Student: The target is a GerMN domain-containing protein from Actinomycetes: MAATAALAGCGISDAGPRNAGAPAVGGLNREGSELVRVYFLTPDGPWPATRPAPPGAGPQQALDALLGGPTAQERARGLDTALPAGSRVGVQTSAGTVDLRLPWTVAELAGAAVSQLVCTAAAAPGIPGGKPPVDVVVRVHEAGFEGSPWEVGCDETGTVVPRGHAPSG

The starting binder is a nanobody: QVQLVETGGGLVQAGGSLRLSCATSGFTSNILFSGWYRQAPGKERELVASITSDGSTRYADSVKGRFTISRDNAKNTISLEMNSLKPDDTAVYYCNIVQLNERKNGNWGQGTQVTVSS

In silico complex, binder last:
């Protein structure tokens, strides 16, 4: 958003305290660099780890960081990944939407790995349209599939939800 | 320990119909989506149809209008109604599910053979 955190954080530039919408992670970093949230796994499910990123970092950088796995410090704190090593996911964006181009079908992935991909994509910086992560649509394009992508989102609890219908229960 | 048992395959002439069924059991968390896949000799396994927990469906372009996927949550079965079958539909058909929060990659069953003669 062109209206910066300076609008919300009077007197401190973009390095101000946490935004209200980042309950489990810190706010903007102290140097004014962007923060990226990368979803790893705890025993209780997906959890966003926060890392500094260069200014202008976008969704591809967030997914690259995810596929690189947890750092040694993150692993020592109990974070893990279910994603296979050694692959890259293609990332394209449009307003409120992230298209992920996977080198796998989702049947080849654990459901927790799907959550890591979708929630990291939805929380990525630089998605046009300025939507909060819970409103981002993630389109998952599976390897070898010549049909429409799987359309999903990530809710406030880090749970993958379908975006094809309104929740009915 | 998820168990998947595919049934309903067989030999059918082109233009015919088959209904595949997949009995599912042993899940430990909510199912996010269910799917039918197929693998022809010498080819990679491909997604044919899927259904998400909210009832939304997706189909490969090659089967749209001819195949219908459904799920019966009371019976824990996933069905694939196949109409207007073509020789190109000949393959082993497999079902699969994806569970939320499951850390193990999914397993495949033995599948069920569908053979469409010309």
């Amino acid at each position: 958003m062109a209206a910066t955190a300076a609008l919300a954080g009077c007197g401190i530039s973009d390095a101000g305290p946490r935004n209200a919408g980042a309950p489990a992670v810190g706010g903007l970093n102290r140097e004014g660099s962007e923060l990226v949230r990368v979803y790893f796994l705890t025993p209780d499910g997906p959890w966003p780890a926060t890392r500094p990123a260069p200014p202008g970092a976008g969704p591809q950088q967030a997914l690259d960081a995810l596929l690189g796995g947890p750092t040694a410090q993150e692993r020592a704190r109990g974070l893990d990944t279910a994603l296979p090593a050694g692959s890259r996911v293609g990332v394209q964006t449009s307003a409120g939407t992230v298209d992920l181009r996977l080198p796998w079908t989702v049947a080849e992935l654990a459901g927790a790995a799907v959550s890591q991909l979708v929630c990291t994509a939805a929380a990525a910086p630089g998605i046009p349209g300025g939507k909060p992560p819970v409103d981002v649509v993630v389109r998952v394009h599976e390897a070898g599939f010549e049909g429409s992508p799987w359309e999903v989102g990530c809710d406030e609890t880090g749970t993958v939800v379908p975006r094809g219908h309104a929740p009915s229960g | 320990q998820v168990q998947l048992v595919e049934t309903g395959g067989g030999l059918v002439q082109a233009g015919g119909s088959l209904r595949l069924s997949c009995a599912t059991s042993g899940f430990t968390s909510n199912i996010l989506f269910s799917g039918w896949y197929r693998q022809a000799p010498g080819k990679e396994r491909e997604l044919v149809a899927s259904i998400t927990s909210d009832g939304s469906t997706r189909y490969a372009d090659s089967v749209k209008g001819r195949f219908t996927i459904s799920r019966d949550n009371a019976k824990n079965t996933i069905s694939l109604e196949m109409n207007s079958l073509k020789p190109d539909d000949t393959a082993v058909y497999y079902c699969n599910i994806v569970q939320l929060n499951e850390r193990k990659n999914g397993n495949w069953g033995q599948g069920t053979q569908v053979t469409v003669s010309s």

Where do they meet?

Tutor: The site includes the target's partly helical stretch from Thr105 to Val114, a loop and strand from Glu142 to Trp150, the segment from Thr159 onward, and Leu41 and Thr42. Numbering is sequential along each chain, with no antibody scheme. All structures and binding effects here are computed, not measured. Each round mutates the template, meaning the best binder so far.

Student: What does Glu102→Ser do in CDR3?

Tutor: Predicted affinity is essentially unchanged, so the template stays. Both residues hydrogen-bond backbone to backbone with the target's Gly111 and Ala112, which needs no particular side chain.

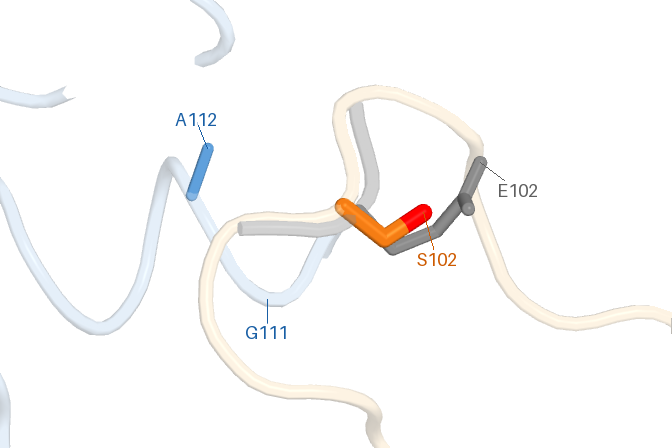
Glu102→Ser beside Gly111 and Ala112, with the old side chain gray, the new one orange and target residues blue. Here and below, any dashes link polar atoms that lie close in one sampled model; the discussion ignores those that don't recur across predictions.

Student: How about Leu32→Val in CDR1 with Tyr59→Phe in CDR2?

Tutor: The pair is predicted to weaken binding and is dropped. Leu32 rests against the target's Val160, which the shorter valine hardly reaches. Either ring at 59 only grazes the target's Phe145 and Gly147. Lost reach at 32 is plausible, but neither mutation is isolated.

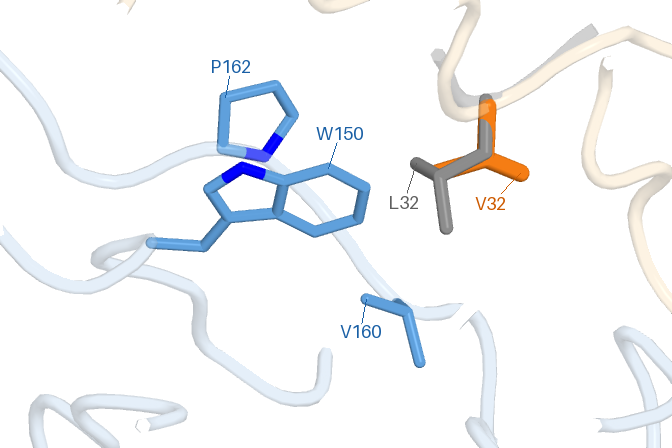
Leu32→Val near the target's Trp150, Val160 and Pro162.

Student: And Asp54→Asn in CDR2 with Gln99→Ser in CDR3?

Tutor: Predicted affinity is much lower, so neither is kept. Asn54 still touches the target's Pro162 and adds a hydrogen bond to its Arg163 backbone, while 99 remains peripheral. Elsewhere, binder Asn96 and Leu100 lose the target's Ala107 and Thr159, respectively, and binder Asp61 nears the like-charged target Glu146. Those shifts may outweigh the new bond.

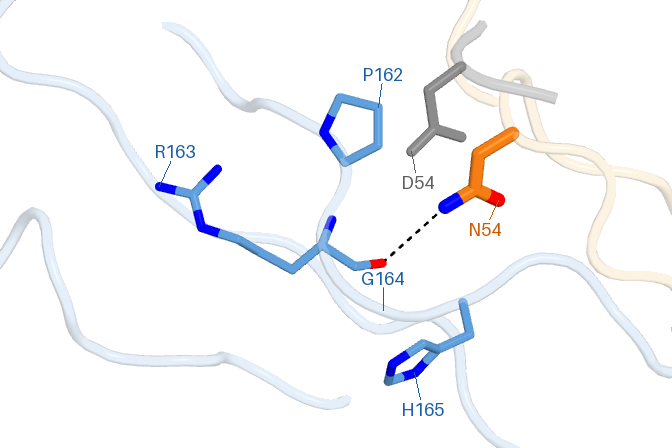
Asp54→Asn by the target's Pro162, Arg163, Gly164 and His165.

Student: What about Arg103→Asn in CDR3?

Tutor: It is computed to be strongly unfavorable and is discarded. Arginine lies against the target's Leu41 and hydrogen-bonds to its Thr42 backbone. Asparagine seems too short for either job, and nearby binder Asn105 also loses contacts.

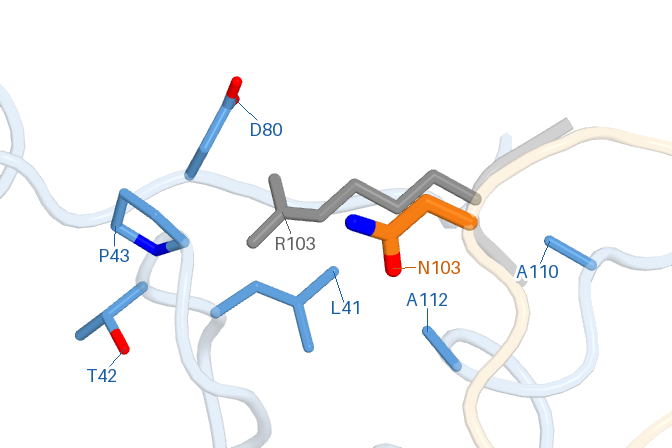
Arg103→Asn with target residues including Leu41, Thr42, Ala110 and Ala112.

Student: Does Asn96→Asp, at the base of CDR3, matter?

Tutor: It is predicted to weaken binding sharply, so Asn96 stays. Asparagine sits against the target's Ala107, whereas aspartate scarcely meets it. They are similar in size, so the likely cost is a charge partly shielded from water beside a methyl group that cannot compensate it.

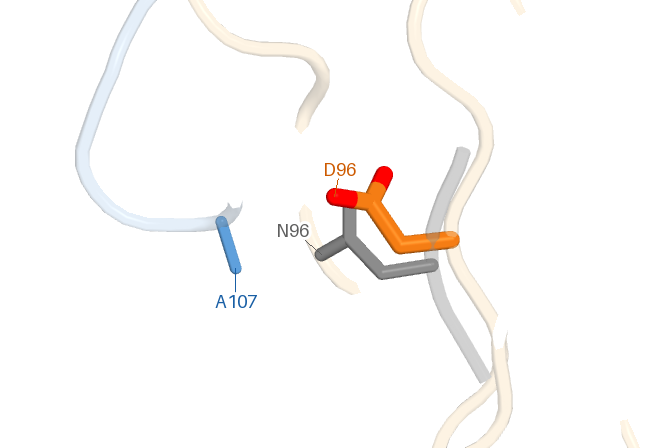
Asn96→Asp next to the target's Ala107.

Student: What happens with Asn105→Pro in CDR3?

Tutor: Predicted affinity is higher, and this becomes the template. Asparagine hydrogen-bonds to the backbone of the target's Glu108 and Ala110 and touches Leu109. Proline gives up those bonds and nestles against Glu108 and Leu109. Its ring may stiffen the loop, and bonds that compete with water may be cheap to lose.

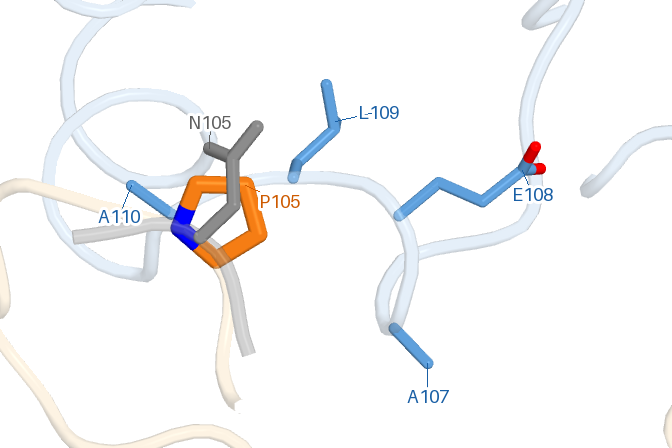
Asn105→Pro by target residues Ala107 to Ala110, with the old binder laid onto the new pose.

Student: What does Glu102→Tyr do?

Tutor: Predicted binding holds about level, and the template is unchanged. The backbone bonds to the target's Gly111 and Ala112 persist, and the large ring finds no new partner.

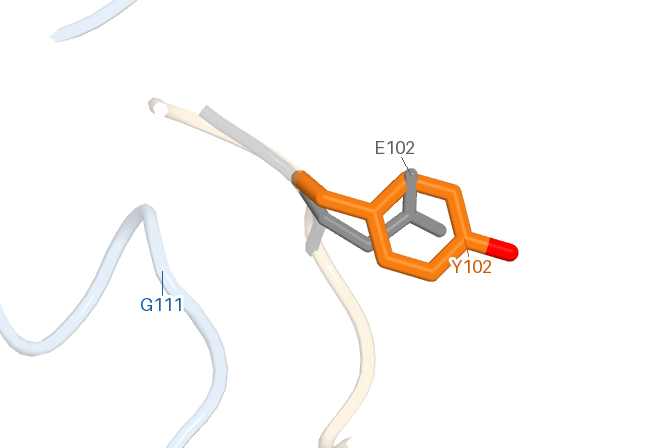
Glu102→Tyr near the target's Gly111.

Student: And Arg58→Tyr in CDR2 with Lys104→Tyr in CDR3?

Tutor: Together they are computed to be highly unfavorable, with no reliable pose, and are dropped. Arg58 forms a salt bridge with the target's Glu142, hydrogen-bonds to its Ser148 backbone and lies against Phe145 and Trp150. Lys104 only brushes the target's Ala110. Losing the arginine is the likelier cause, though the pair cannot establish that.

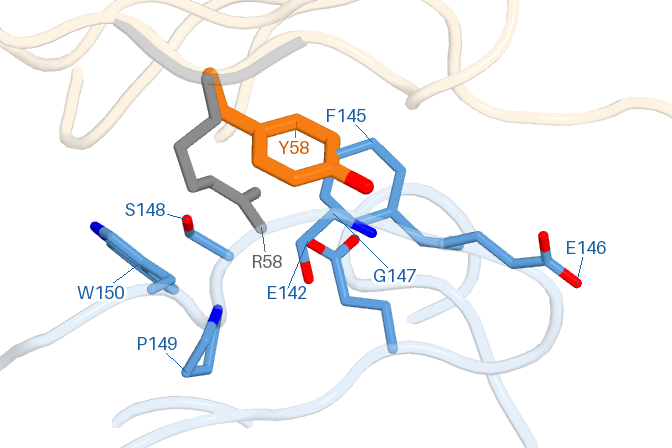
Arg58→Tyr amid target residues including Glu142, Phe145, Ser148 and Trp150, with the variant laid onto the earlier pose.

Student: How does Leu32→Ile fare?

Tutor: There is little change in predicted affinity, so leucine stays. In this template it touches the target's Trp150 and Val160, while isoleucine keeps only Val160. An equally large hydrophobic side chain appears adequate.

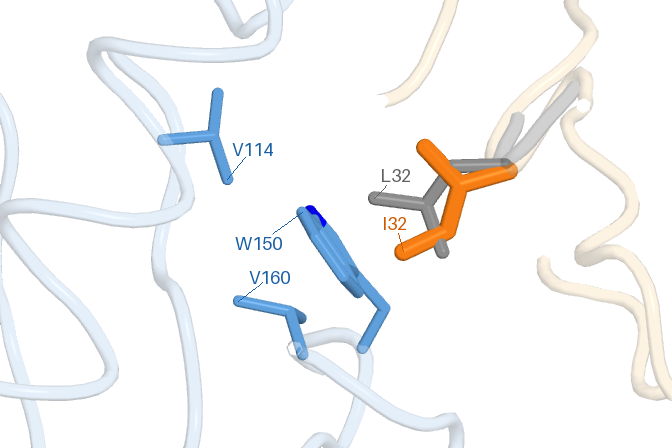
Leu32→Ile near the target's Val114, Trp150 and Val160.

Student: What about Phe33→Trp in CDR1 with Pro105→Arg?

Tutor: The combination is computed to be about neutral and is not adopted. Tryptophan meets the target's Val106 and Trp150, as phenylalanine does. Arginine keeps the target's Glu108 and Leu109 and adds Ala110, and binder Tyr37 gains contacts too. A more extensive interface brings no predicted gain here, although opposing effects could be cancelling.

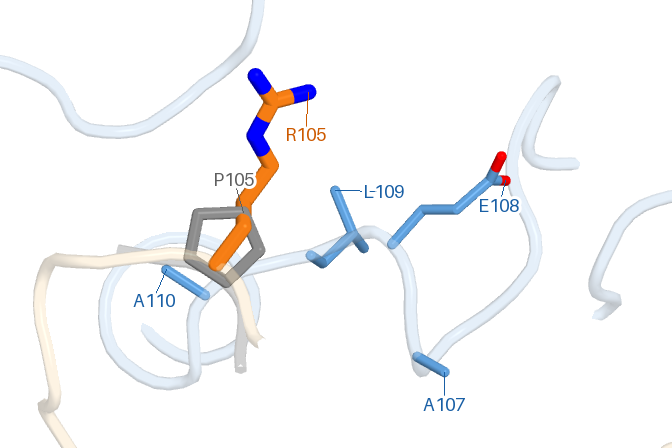
Pro105→Arg alongside the target's Ala107, Glu108, Leu109 and Ala110.

Student: And Tyr59→Leu?

Tutor: Predicted affinity stays about the same, as does the template. Both side chains merely skim the target's Phe145, Glu146 and Gly147, so the ring seems dispensable.

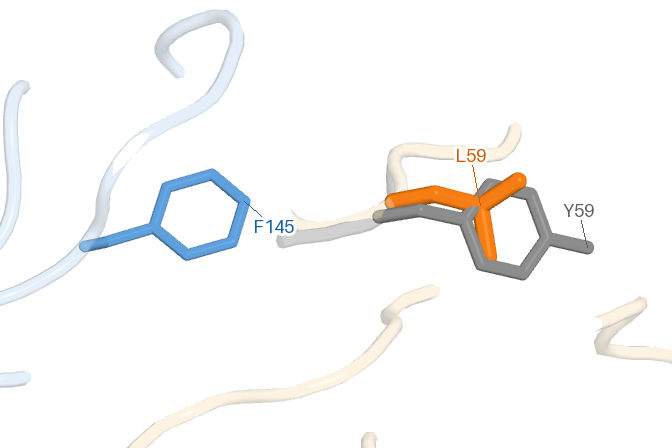
Tyr59→Leu near the target's Phe145.

Student: What comes of Asp54→Val with Val98→Asp in CDR3?

Tutor: They are predicted to weaken binding greatly and are discarded. The template's Asp54 touches the target's Pro162, and its Val98 meets the target's Val106, but the variant has no trustworthy pose. A carboxylate against hydrophobic Val106 could be costly, though the mutation at 54 may contribute.

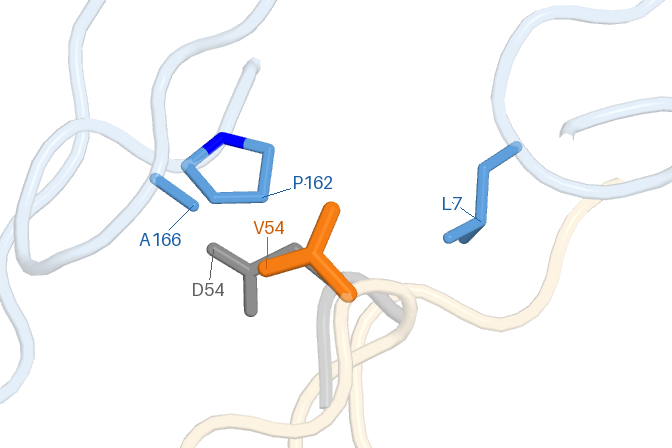
Asp54→Val near the target's Leu7, Pro162 and Ala166, with the variant laid onto the earlier pose.

Student: What does Leu32→Lys do?

Tutor: Predicted affinity is far lower, so it is not kept. Leucine's contacts with the target's Trp150 and Val160 give way to glancing ones with Thr159 and Val160. This hydrophobic patch probably offers too little to a charged tip that prefers water.

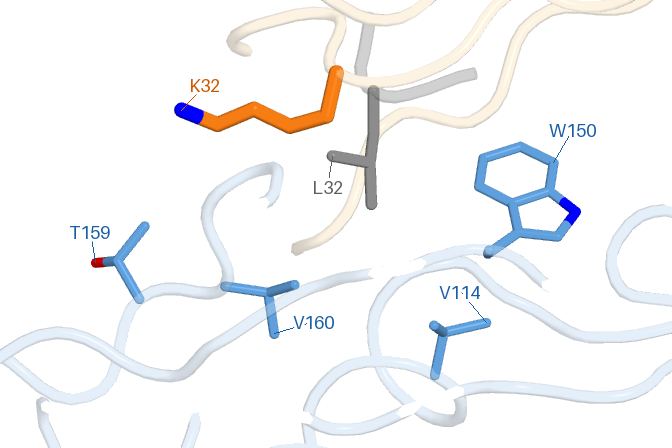
Leu32→Lys by the target's Val114, Trp150, Thr159 and Val160.

Student: How about Phe33→Ile?

Tutor: This is predicted to strengthen binding, and Ile33 joins Pro105 in the template. Isoleucine keeps the target's Trp150 but lets go of Val106, while binder framework residue Tyr37 gains the target's Thr105. A smaller side chain may let the surfaces settle together, though the contacts don't fully explain the gain.

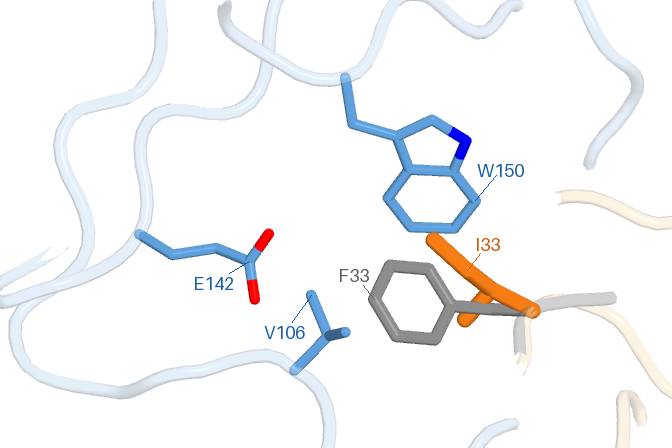
Phe33→Ile among the target's Val106, Glu142 and Trp150.

Student: And Leu32→Arg?

Tutor: It is computed to be very unfavorable, and leucine remains. Arginine makes no stable target contact, and binder Leu100 shifts from the target's Thr159 to Val114, Trp150 and Val160. As with lysine, charge seems a poor match for this patch.

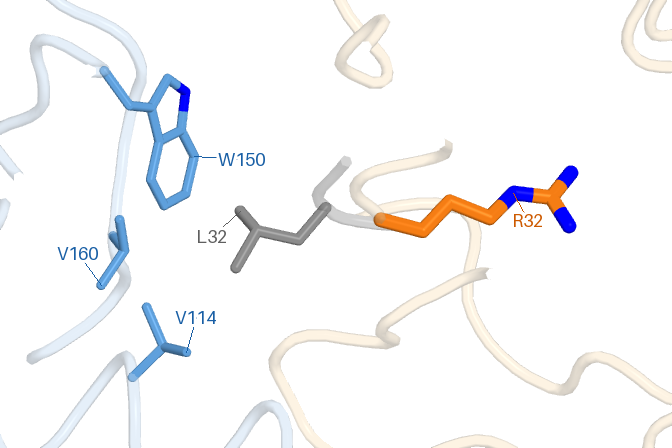
Leu32→Arg near the target's Val114, Trp150 and Val160.

Student: What about Thr52→Ala in CDR2 with Glu102→Ser?

Tutor: The pair is computed to be favorable, and both enter the template. Threonine touches the target's Trp150, whereas alanine meets Pro162 as well. Binder Leu32 also reaches that proline, and binder Asp54 hydrogen-bonds to the target's Gly164 backbone. Ser102 stays bonded to the target's Gly111 and Ala112. Serine alone was neutral earlier, which suggests that alanine allows a closer approach, but that was on a different template.

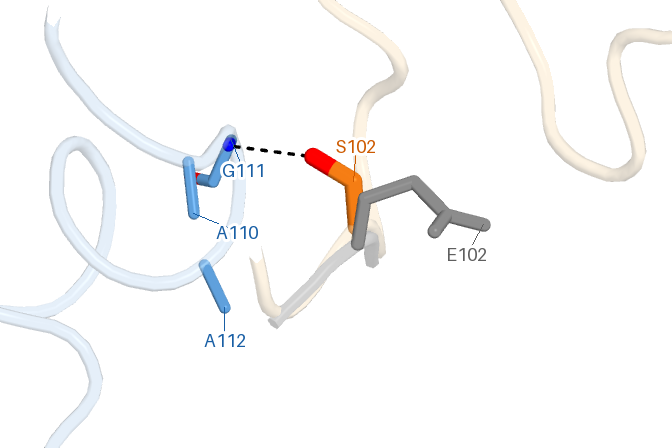
Glu102→Ser beside the target's Ala110, Gly111 and Ala112.

Student: Does Tyr59→Trp change anything?

Tutor: Predicted binding is much the same, so tyrosine stays. Even this larger ring remains at the fringe of the target's Phe145, Glu146 and Gly147.

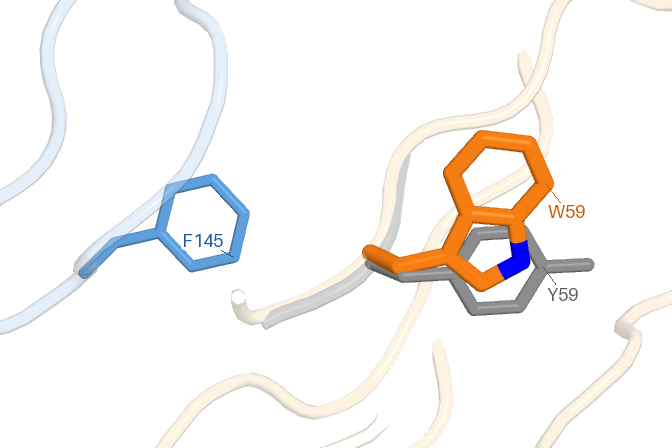
Tyr59→Trp near the target's Phe145.

Student: And Val98→Leu?

Tutor: Predicted affinity is lower, and valine is retained. Leucine keeps the target's Val106 and adds Gly111 and Val114. However, binder Leu32 loses that same Val114, binder Asp54 loosens against the target's Gly164, and binder Asp61 approaches the target's negative Glu146. The extra bulk may displace its neighbors.

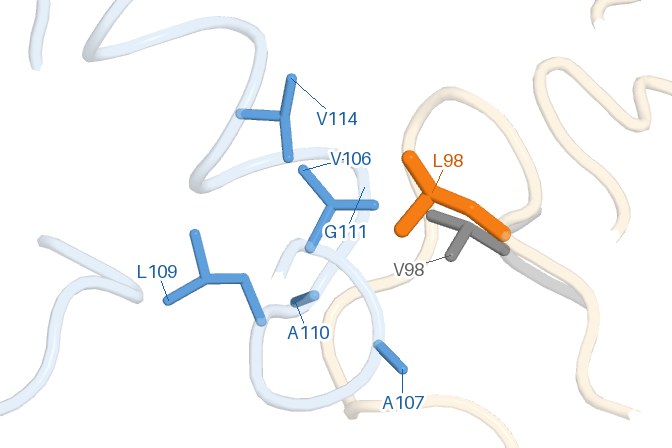
Val98→Leu among target residues including Val106, Gly111 and Val114.

Student: Which design is best overall?

Tutor: The one carrying Phe33→Ile, Thr52→Ala, Glu102→Ser and Asn105→Pro. Its predicted affinity is far higher than the starting binder's, and its interface is modelled with confidence.

Its sequence is: QVQLVETGGGLVQAGGSLRLSCATSGFTSNILISGWYRQAPGKERELVASIASDGSTRYADSVKGRFTISRDNAKNTISLEMNSLKPDDTAVYYCNIVQLNSRKPGNWGQGTQVTVSS

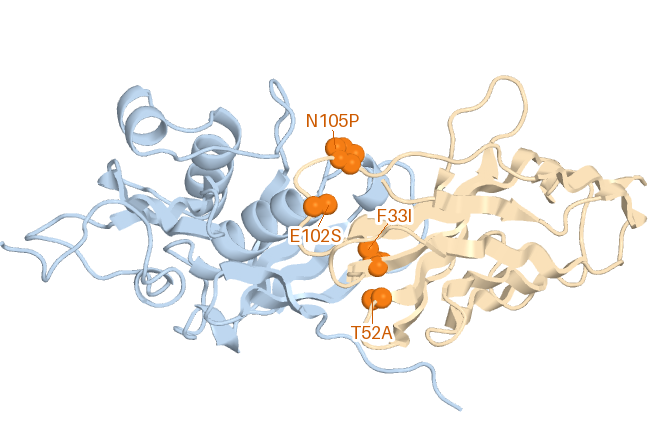
The final complex, with the target pale blue, the binder pale orange and side chains that differ from the start as orange spheres.

Student: So what does this target want from a binder?

Tutor: The predictions favor compact hydrophobic side chains around the target's Trp150, Val160 and Pro162: leucine or isoleucine at binder position 32, isoleucine at 33 and probably alanine at 52. Against the target's Val106 to Leu109, they favor neutral Asn96, modestly sized Val98 and Pro105.

They also favor keeping the binder's long polar anchors: Arg103, reaching the target's Leu41 and Thr42, and probably Arg58, paired with its Glu142. Binder position 102 works mainly through its backbone and, like the peripheral 59, tolerates varied side chains.

The changes to avoid are positive charge at 32, negative charge at 96, a short replacement at 103 and extra bulk at 98. Aspartate at 98 and replacements for Asp54 are suspect too, but appear only in pairs. Throughout, the predictions reward a suitable fit more reliably than added contact.